Substitutions in a minibinder against a Rieske domain protein

The target is a Rieske 2Fe-2S domain-containing protein from an Acidobacteriota bacterium.

Target sequence: MSDKRLYKIATKDEIKPGSGKSVNVGRDTIAIFNFDGEFYALDDLCPHRGAPLCEGFLDAGKVFCPWHCFDFNLKTGESETIPSMRVQAYELKIDGDDIYLLY

Starting binder sequence: NPLGIDEKEFDKAITSPKPRDRVIAINLLIKALYNNGMLSEEAAEEAGSELARMVREGEMKPFKTLKDLADFILQ

Predicted structure:
């Protein structure tokens, strides 16, 4: 059984298409992305040097870290550039304009 | 070419005025070099970090072609 809870973390209006926003939940910093009207959540801290992924470039279902050009899949958190490099992906639930994180 | 990269499209991307185009192109080249066994993970990370810094600081003018960038990465 899952012991995760839903936390309201943002509204859709706070995150424009092609952009990301970081939020703190518990002890984690989580990046929420709007890619083509779909929302995704990853750990915000790039494994490289902790660069904020919420500031990265979105393309082809990926976020590209602006500090080392590596990519992370928005659904899975996996990198195609270095397959052993990844970030945690999180599940979101949308209720009207409200975005909830399953954490 | 042996990396499977369209050189004309790559050269357009690396000389693009948009930082995102340059970052995505750098990613494509590093991935290709890594997958062909020409870079370690550490070398790929170091190259990516230095090139990302050069994009942010507007220092990419020396790189006009795939060859220019590959030579820099592999030196």
């Amino acid at each position: 059984m899952s012991d995760k809870r839903l936390y309201k973390i943002a509204t859709k209006d706070e995150i424009k298409p092609g952009s990301g926003k970081s939020v703190n939940v518990g002890r984690d910093t989580i990046a929420i992305f709007n890619f083509d009207g779909e929302f995704y959540a990853l750990d915000d801290l790039c494994p490289h040097r902790g660069a904020p992924l919420c500031e990265g470039f979105l393309d082809a279902g990926k976020v590209f870290c602006p500090w080392h050009c590596f990519d992370f899949n928005l659904k899975t958190g996996e990198s195609e550039t270095i397959p052993s490099m990844r970030v945690q992906a999180y599940e979101l639930k949308i209720d009207g304009d409200d975005i909830y994180l399953l954490y | 070419n042996p990396l499977g990269i369209d050189e004309k499209e790559f050269d357009k991307a690396i000389t693009s005025p948009k930082p995102r185009d340059r970052v995505i192109a750098i990613n494509l080249l590093i991935k290709a070099l890594y997958n062909n066994g020409m870079l370690s993970e550490e070398a790929a990370e170091e190259a990516g970090s230095e090139l990302a810094r050069m994009v942010r600081e507007g220092e990419m003018k020396p790189f006009k072609t795939l060859k220019d960038l590959a030579d820099f990465i592999l030196q």

All structures and binding changes here are computer predictions rather than laboratory measurements.

Is the starting binder predicted to be improved by Arg20Met and Gly48Met?

Result: It appears not; predicted binding worsens sharply. In helix 2, Arg20 lies against target Phe57 and hydrogen-bonds to the target's Leu58 backbone, which a methionine side chain cannot do. In helix 3, Gly48 only grazes the target. The variant has no reliable placement, so neither substitution can be singled out.

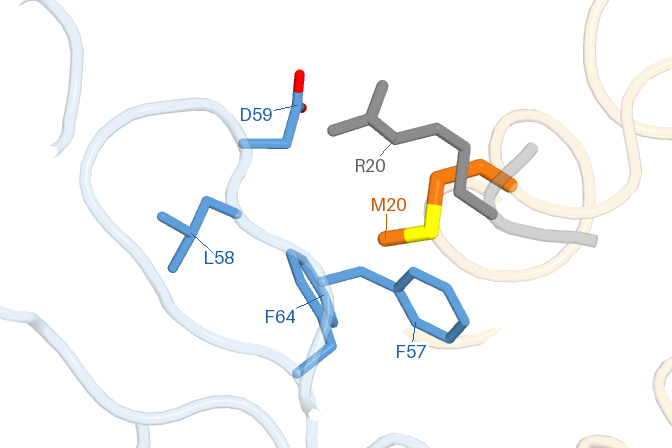
Arg20Met near target Phe57 and Leu58, with the old side chain gray, the new one orange and target residues blue. Here and below, any dashes link polar atoms that lie close in one sampled model; the text follows the consensus of the predictions, so the two can differ.

Suppose Tyr34Glu were introduced into the starting binder. What would happen to its binding?

Result: It would probably weaken greatly. Tyr34, in helix 2, rests on target Ile82, and with glutamate the model finds no convincing complex. A charged carboxylate is likely a poor replacement for an aromatic ring on this nonpolar patch.

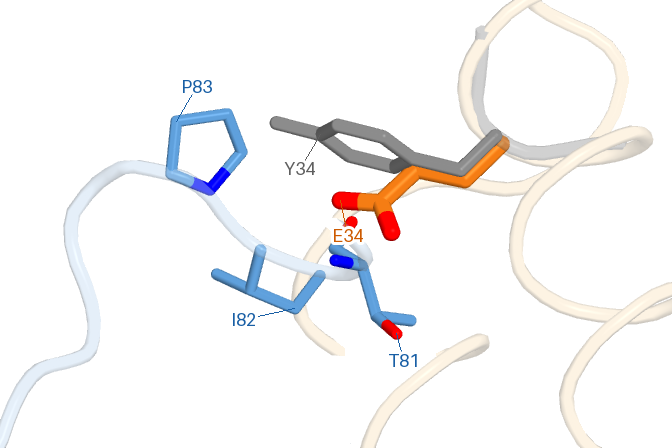
Tyr34Glu, laid onto the earlier design's pose, near target Ile82 and Pro83.

Are Val23Glu and Glu45Leu expected to increase the starting binder's affinity?

Result: No; a large decrease is expected. Val23 in helix 2 sits against target Phe57 and Cys69, and Glu45 in helix 3 against target His48. The variant's position is uncertain. Burying a charge at 23 is a plausible cause, though Leu45 may contribute.

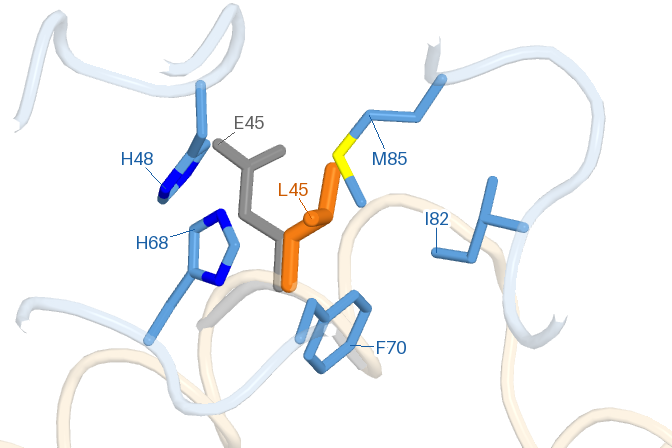
Glu45Leu near target His48, Phe70 and Met85.

Is the starting binder predicted to be improved by Pro19Arg and Ala52Val?

Result: It appears not; predicted binding worsens. Pro19 in helix 2 just brushes target Phe57, while Ala52 in helix 3 nestles against target Trp67 and His68. Branched valine may crowd that loop, but with no dependable pose the cause stays open.

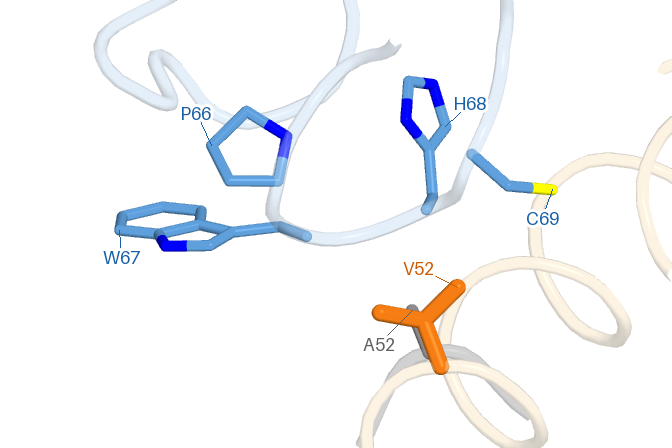
Ala52Val near target Trp67 and His68.

Suppose Glu45Ile and Ala52Ser were introduced into the starting binder. How would binding respond?

Result: It would probably weaken. Ile45 keeps the contact with target His48 and adds Phe70 and Met85. Ser52 still touches target Trp67 and His68 and hydrogen-bonds to the Pro66 and Trp67 backbone. These added contacts do not explain the decline.

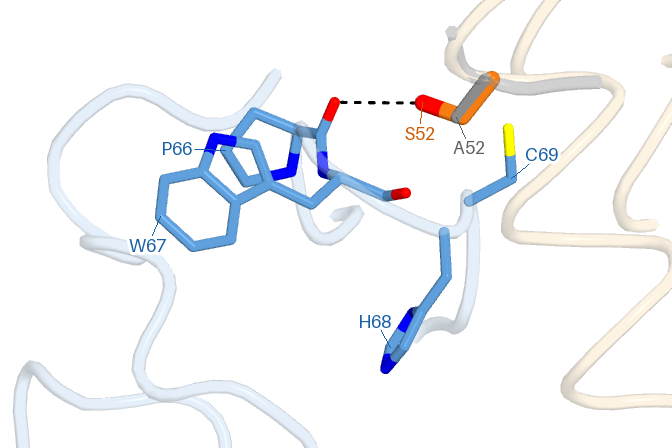
Ala52Ser near target Pro66, Trp67 and His68.

Is Asn35Arg expected to increase the starting binder's affinity?

Result: Yes, an increase is expected. Asn35, in helix 2, has no lasting contact, whereas arginine hydrogen-bonds to the backbone of target Glu80. Its reach and positive charge probably suit this acidic spot, although binder Glu45 loses touch with target His48. This design becomes the running best.

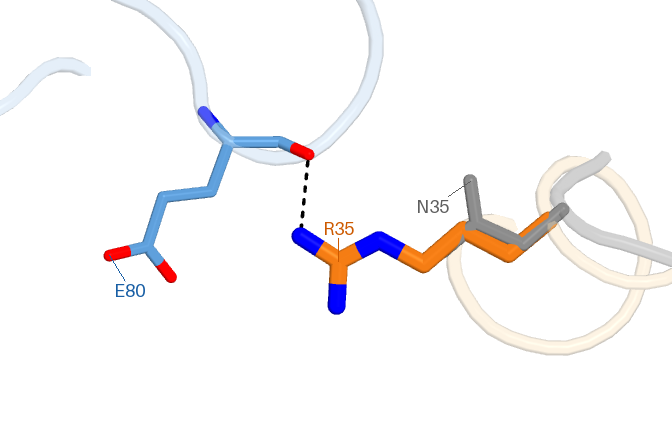
Asn35Arg near target Glu80.

Is the running best predicted to be improved by Asn27Lys and Lys31His, both in helix 2?

Result: It appears not; predicted binding falls steeply. In the starting complex, Asn27 touches target Phe64 and hydrogen-bonds to Asp71, Thr81 and the Cys69 backbone, while Lys31 forms a salt bridge with target Glu80. The variant cannot be placed with confidence. Lysine probably cannot reproduce the amide's bonds, and histidine is shorter than lysine and mostly uncharged.

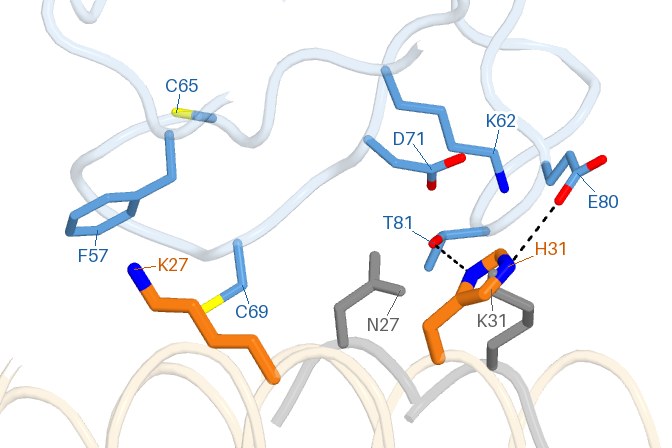
Asn27Lys and Lys31His near target Cys69, Asp71, Glu80 and Thr81.

Suppose Ser49Ala and Ala52Gly were introduced into helix 3 of the running best. What would happen to its binding?

Result: It would probably weaken substantially. Ala49 touches target His68 but lacks serine's hydrogen bond to target His48. Gly52 scarcely meets the loop that alanine rests on, and binder Arg56 loses its bond to the target's Pro66 backbone. Helix 2 gains contacts, but these seem not to compensate. Glycine may also loosen the helix.

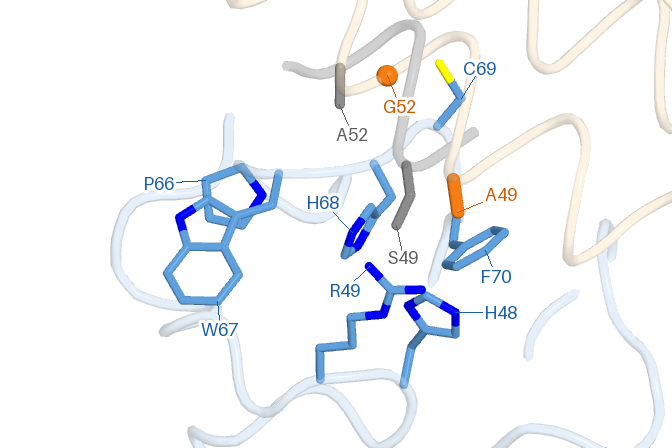
Ser49Ala and Ala52Gly near target His48, Trp67 and His68.

Are Glu45Ile and Gly48Leu expected to increase the affinity of the running best?

Result: Yes, a large increase is expected. Glu45 by now lies against target Phe70 and Met85, and isoleucine adds Ile82. Leu48 presses on target Cys69 and Phe70, where glycine offers almost nothing. Together they probably fill a hydrophobic patch, outweighing the loss of hydrogen bonds from binder Arg20 to target Leu58 and binder Asn27 to target Asp71. Their separate shares are unknown, and both enter the running best.

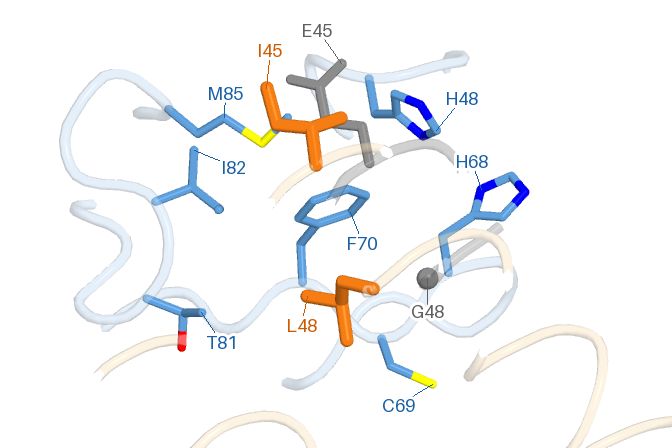
Glu45Ile and Gly48Leu near target Cys69, Phe70, Ile82 and Met85.

Is the running best predicted to be improved by Asn27Phe and Ile45Tyr?

Result: It appears not; predicted binding is much worse, and no trustworthy complex emerges. Phenylalanine cannot make Asn27's hydrogen bonds to target Thr81 and the Cys69 backbone. Tyrosine may be too bulky for Ile45's place among target Phe70, Ile82 and Met85. Either could be responsible.

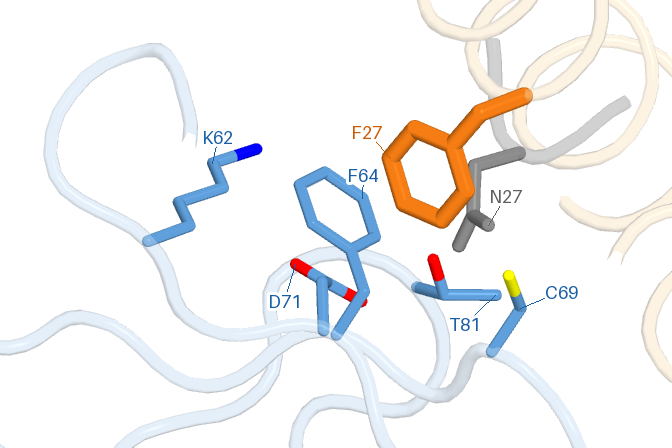
Asn27Phe near target Phe64, Cys69 and Thr81.

Suppose Ala44Glu and Arg56Pro were introduced into helix 3 of the running best. How would binding respond?

Result: It would probably drop sharply. Ala44 only skims target Ile82, and Arg56 hydrogen-bonds to the target's Trp67 backbone. The variant has no settled pose. Proline cannot supply that bond and tends to break helices, while Glu44 could bring charge toward a nonpolar surface.

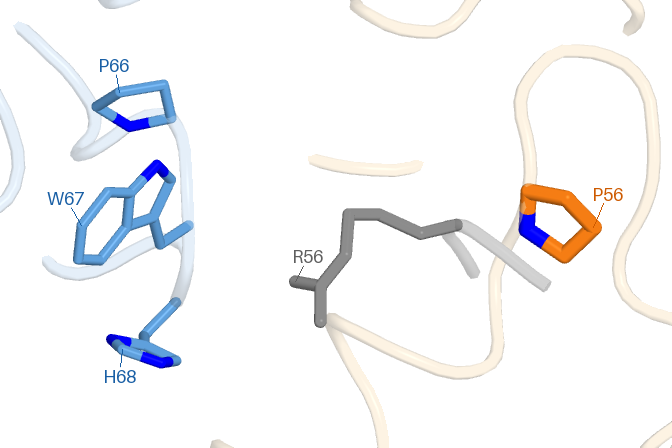
Arg56Pro near target Pro66, Trp67 and His68.

Are Arg35Gln and Ser49Glu expected to increase the affinity of the running best?

Result: No; essentially no change is expected. Gln35 gives up arginine's bond to the target's Glu80 backbone. Glu49 keeps serine's contact with target His68 and also hydrogen-bonds to target His48. Loss and gain may cancel, and neither substitution is kept.

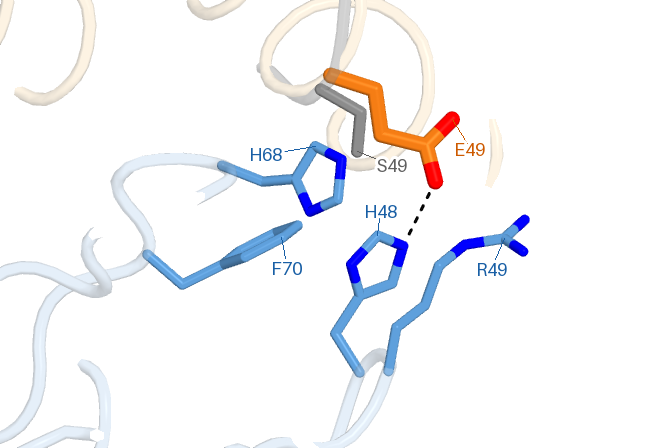
Ser49Glu near target His48 and His68.

Is the running best predicted to be improved by Arg22Ile and Lys31Arg?

Result: It appears so; predicted binding strengthens. Position 22, in helix 2, has no persistent target contact with either residue. Arg31 retains lysine's salt bridge to target Glu80 and adds one to Asp71 and a hydrogen bond to Thr81, though it remains near the target's positive Lys62. Binder Arg35 now also pairs with Glu80. Arginine's broad charged tip at 31 is the likelier cause, but it is not tested alone. Both substitutions join the running best.

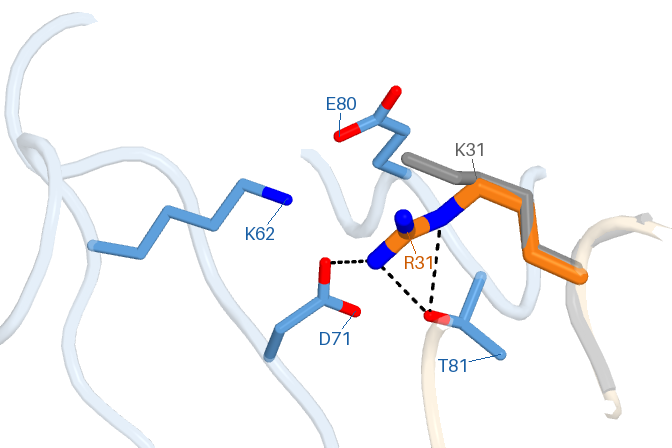
Lys31Arg near target Lys62, Asp71, Glu80 and Thr81.

Suppose Ile30Pro and Tyr34Trp were introduced into the running best. What would happen to its binding?

Result: It would probably weaken. Trp34 rests on target Pro83, as tyrosine now does, but Pro30 loses isoleucine's contact with target Thr81. Although new contacts form elsewhere, binder Ile24 leaves target Phe57, Asp59 and Phe64, suggesting that proline distorts helix 2.

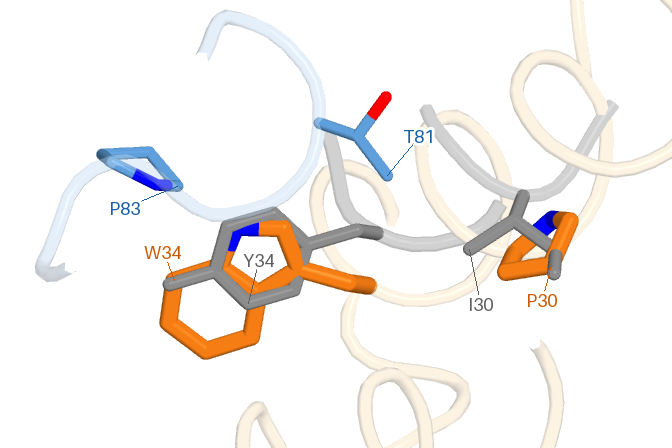
Tyr34Trp and Ile30Pro near target Thr81 and Pro83.

Are Arg31Lys and Ile45Glu expected to increase the affinity of the running best?

Result: No; a large decrease is expected. Lys31 keeps the bridge to target Glu80 but loses the bonds to Asp71 and Thr81. Glu45 touches the same target residues as isoleucine, Phe70, Ile82 and Met85, but puts a charge among them, which is probably costly. Both reversions may contribute.

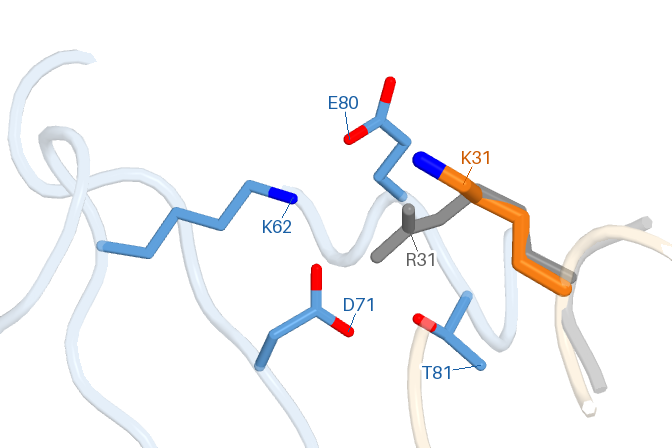
Arg31Lys near target Asp71, Glu80 and Thr81.

Is the running best predicted to be improved by Ile24Tyr?

Result: It appears not; predicted binding worsens greatly. Ile24, in helix 2, fits against the target's strand residues Phe57, Asp59 and Phe64, whereas tyrosine holds no stable contact. Its long, rigid ring probably does not fit this site.

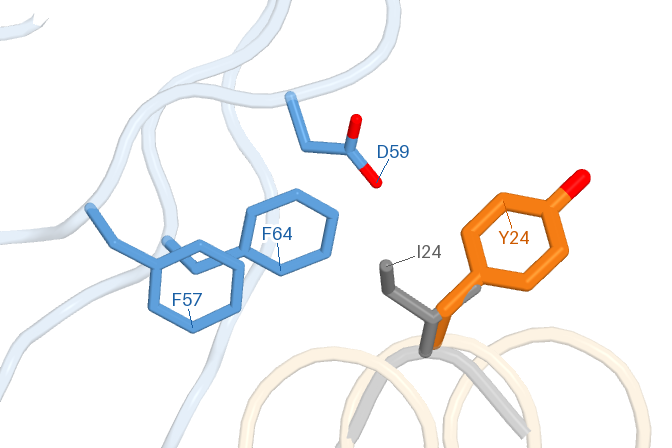
Ile24Tyr near target Phe57, Asp59 and Phe64.

Suppose Asn27His were introduced into the running best. How would binding respond?

Result: It would probably weaken. Histidine preserves the hydrogen bonds to target Thr81 and the Cys69 backbone and touches more of the target, including Phe70 and Asp71. However, binder Arg31 loses its bridge to Asp71, and binder Ile24 leaves target Phe57. The larger ring may disturb its neighbors.

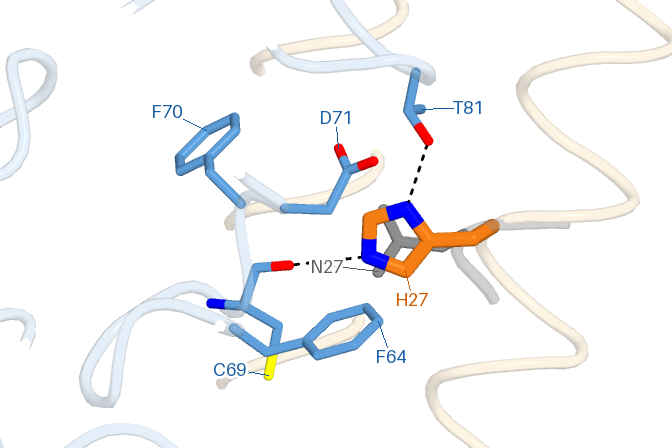
Asn27His near target Phe64, Cys69, Asp71 and Thr81.

The best design overall carries Arg22Ile, Lys31Arg, Asn35Arg, Glu45Ile and Gly48Leu. It has a confidently modelled interface and is predicted to bind far better than the starting binder.

Final binder sequence: NPLGIDEKEFDKAITSPKPRDIVIAINLLIRALYRNGMLSEEAAIEALSELARMVREGEMKPFKTLKDLADFILQ

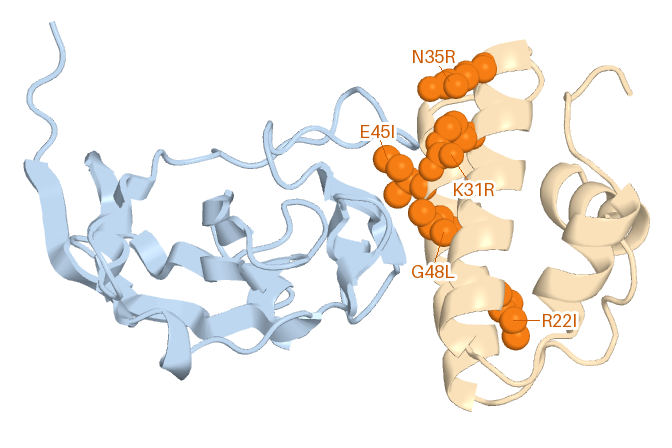
The whole final complex, with the target pale blue, the binder pale orange and side chains that differ from the start as orange spheres.

The predictions favor aliphatic side chains on the target's nonpolar surfaces: binder Val23 and Ile24 against Phe57 and Phe64, and binder Ile45 and Leu48 against Cys69, Phe70, Ile82 and Met85. They favor compact, polar Asn27 for bonding to target Thr81 and the Cys69 backbone, and arginines at binder positions 31 and 35 facing the acidic patch of Asp71 and Glu80. Tyr34 by target Pro83, small Ala52 by target His68, and Arg20 and Arg56 at the edges are worth keeping, while position 49 seems to accept serine or glutamate.

The clearest things to avoid, from single substitutions, are tyrosine at 24, histidine at 27 and glutamate at 34. Paired substitutions also argue, less firmly, against charge at 23 or 45, replacing Ala52, and proline within either contacting helix.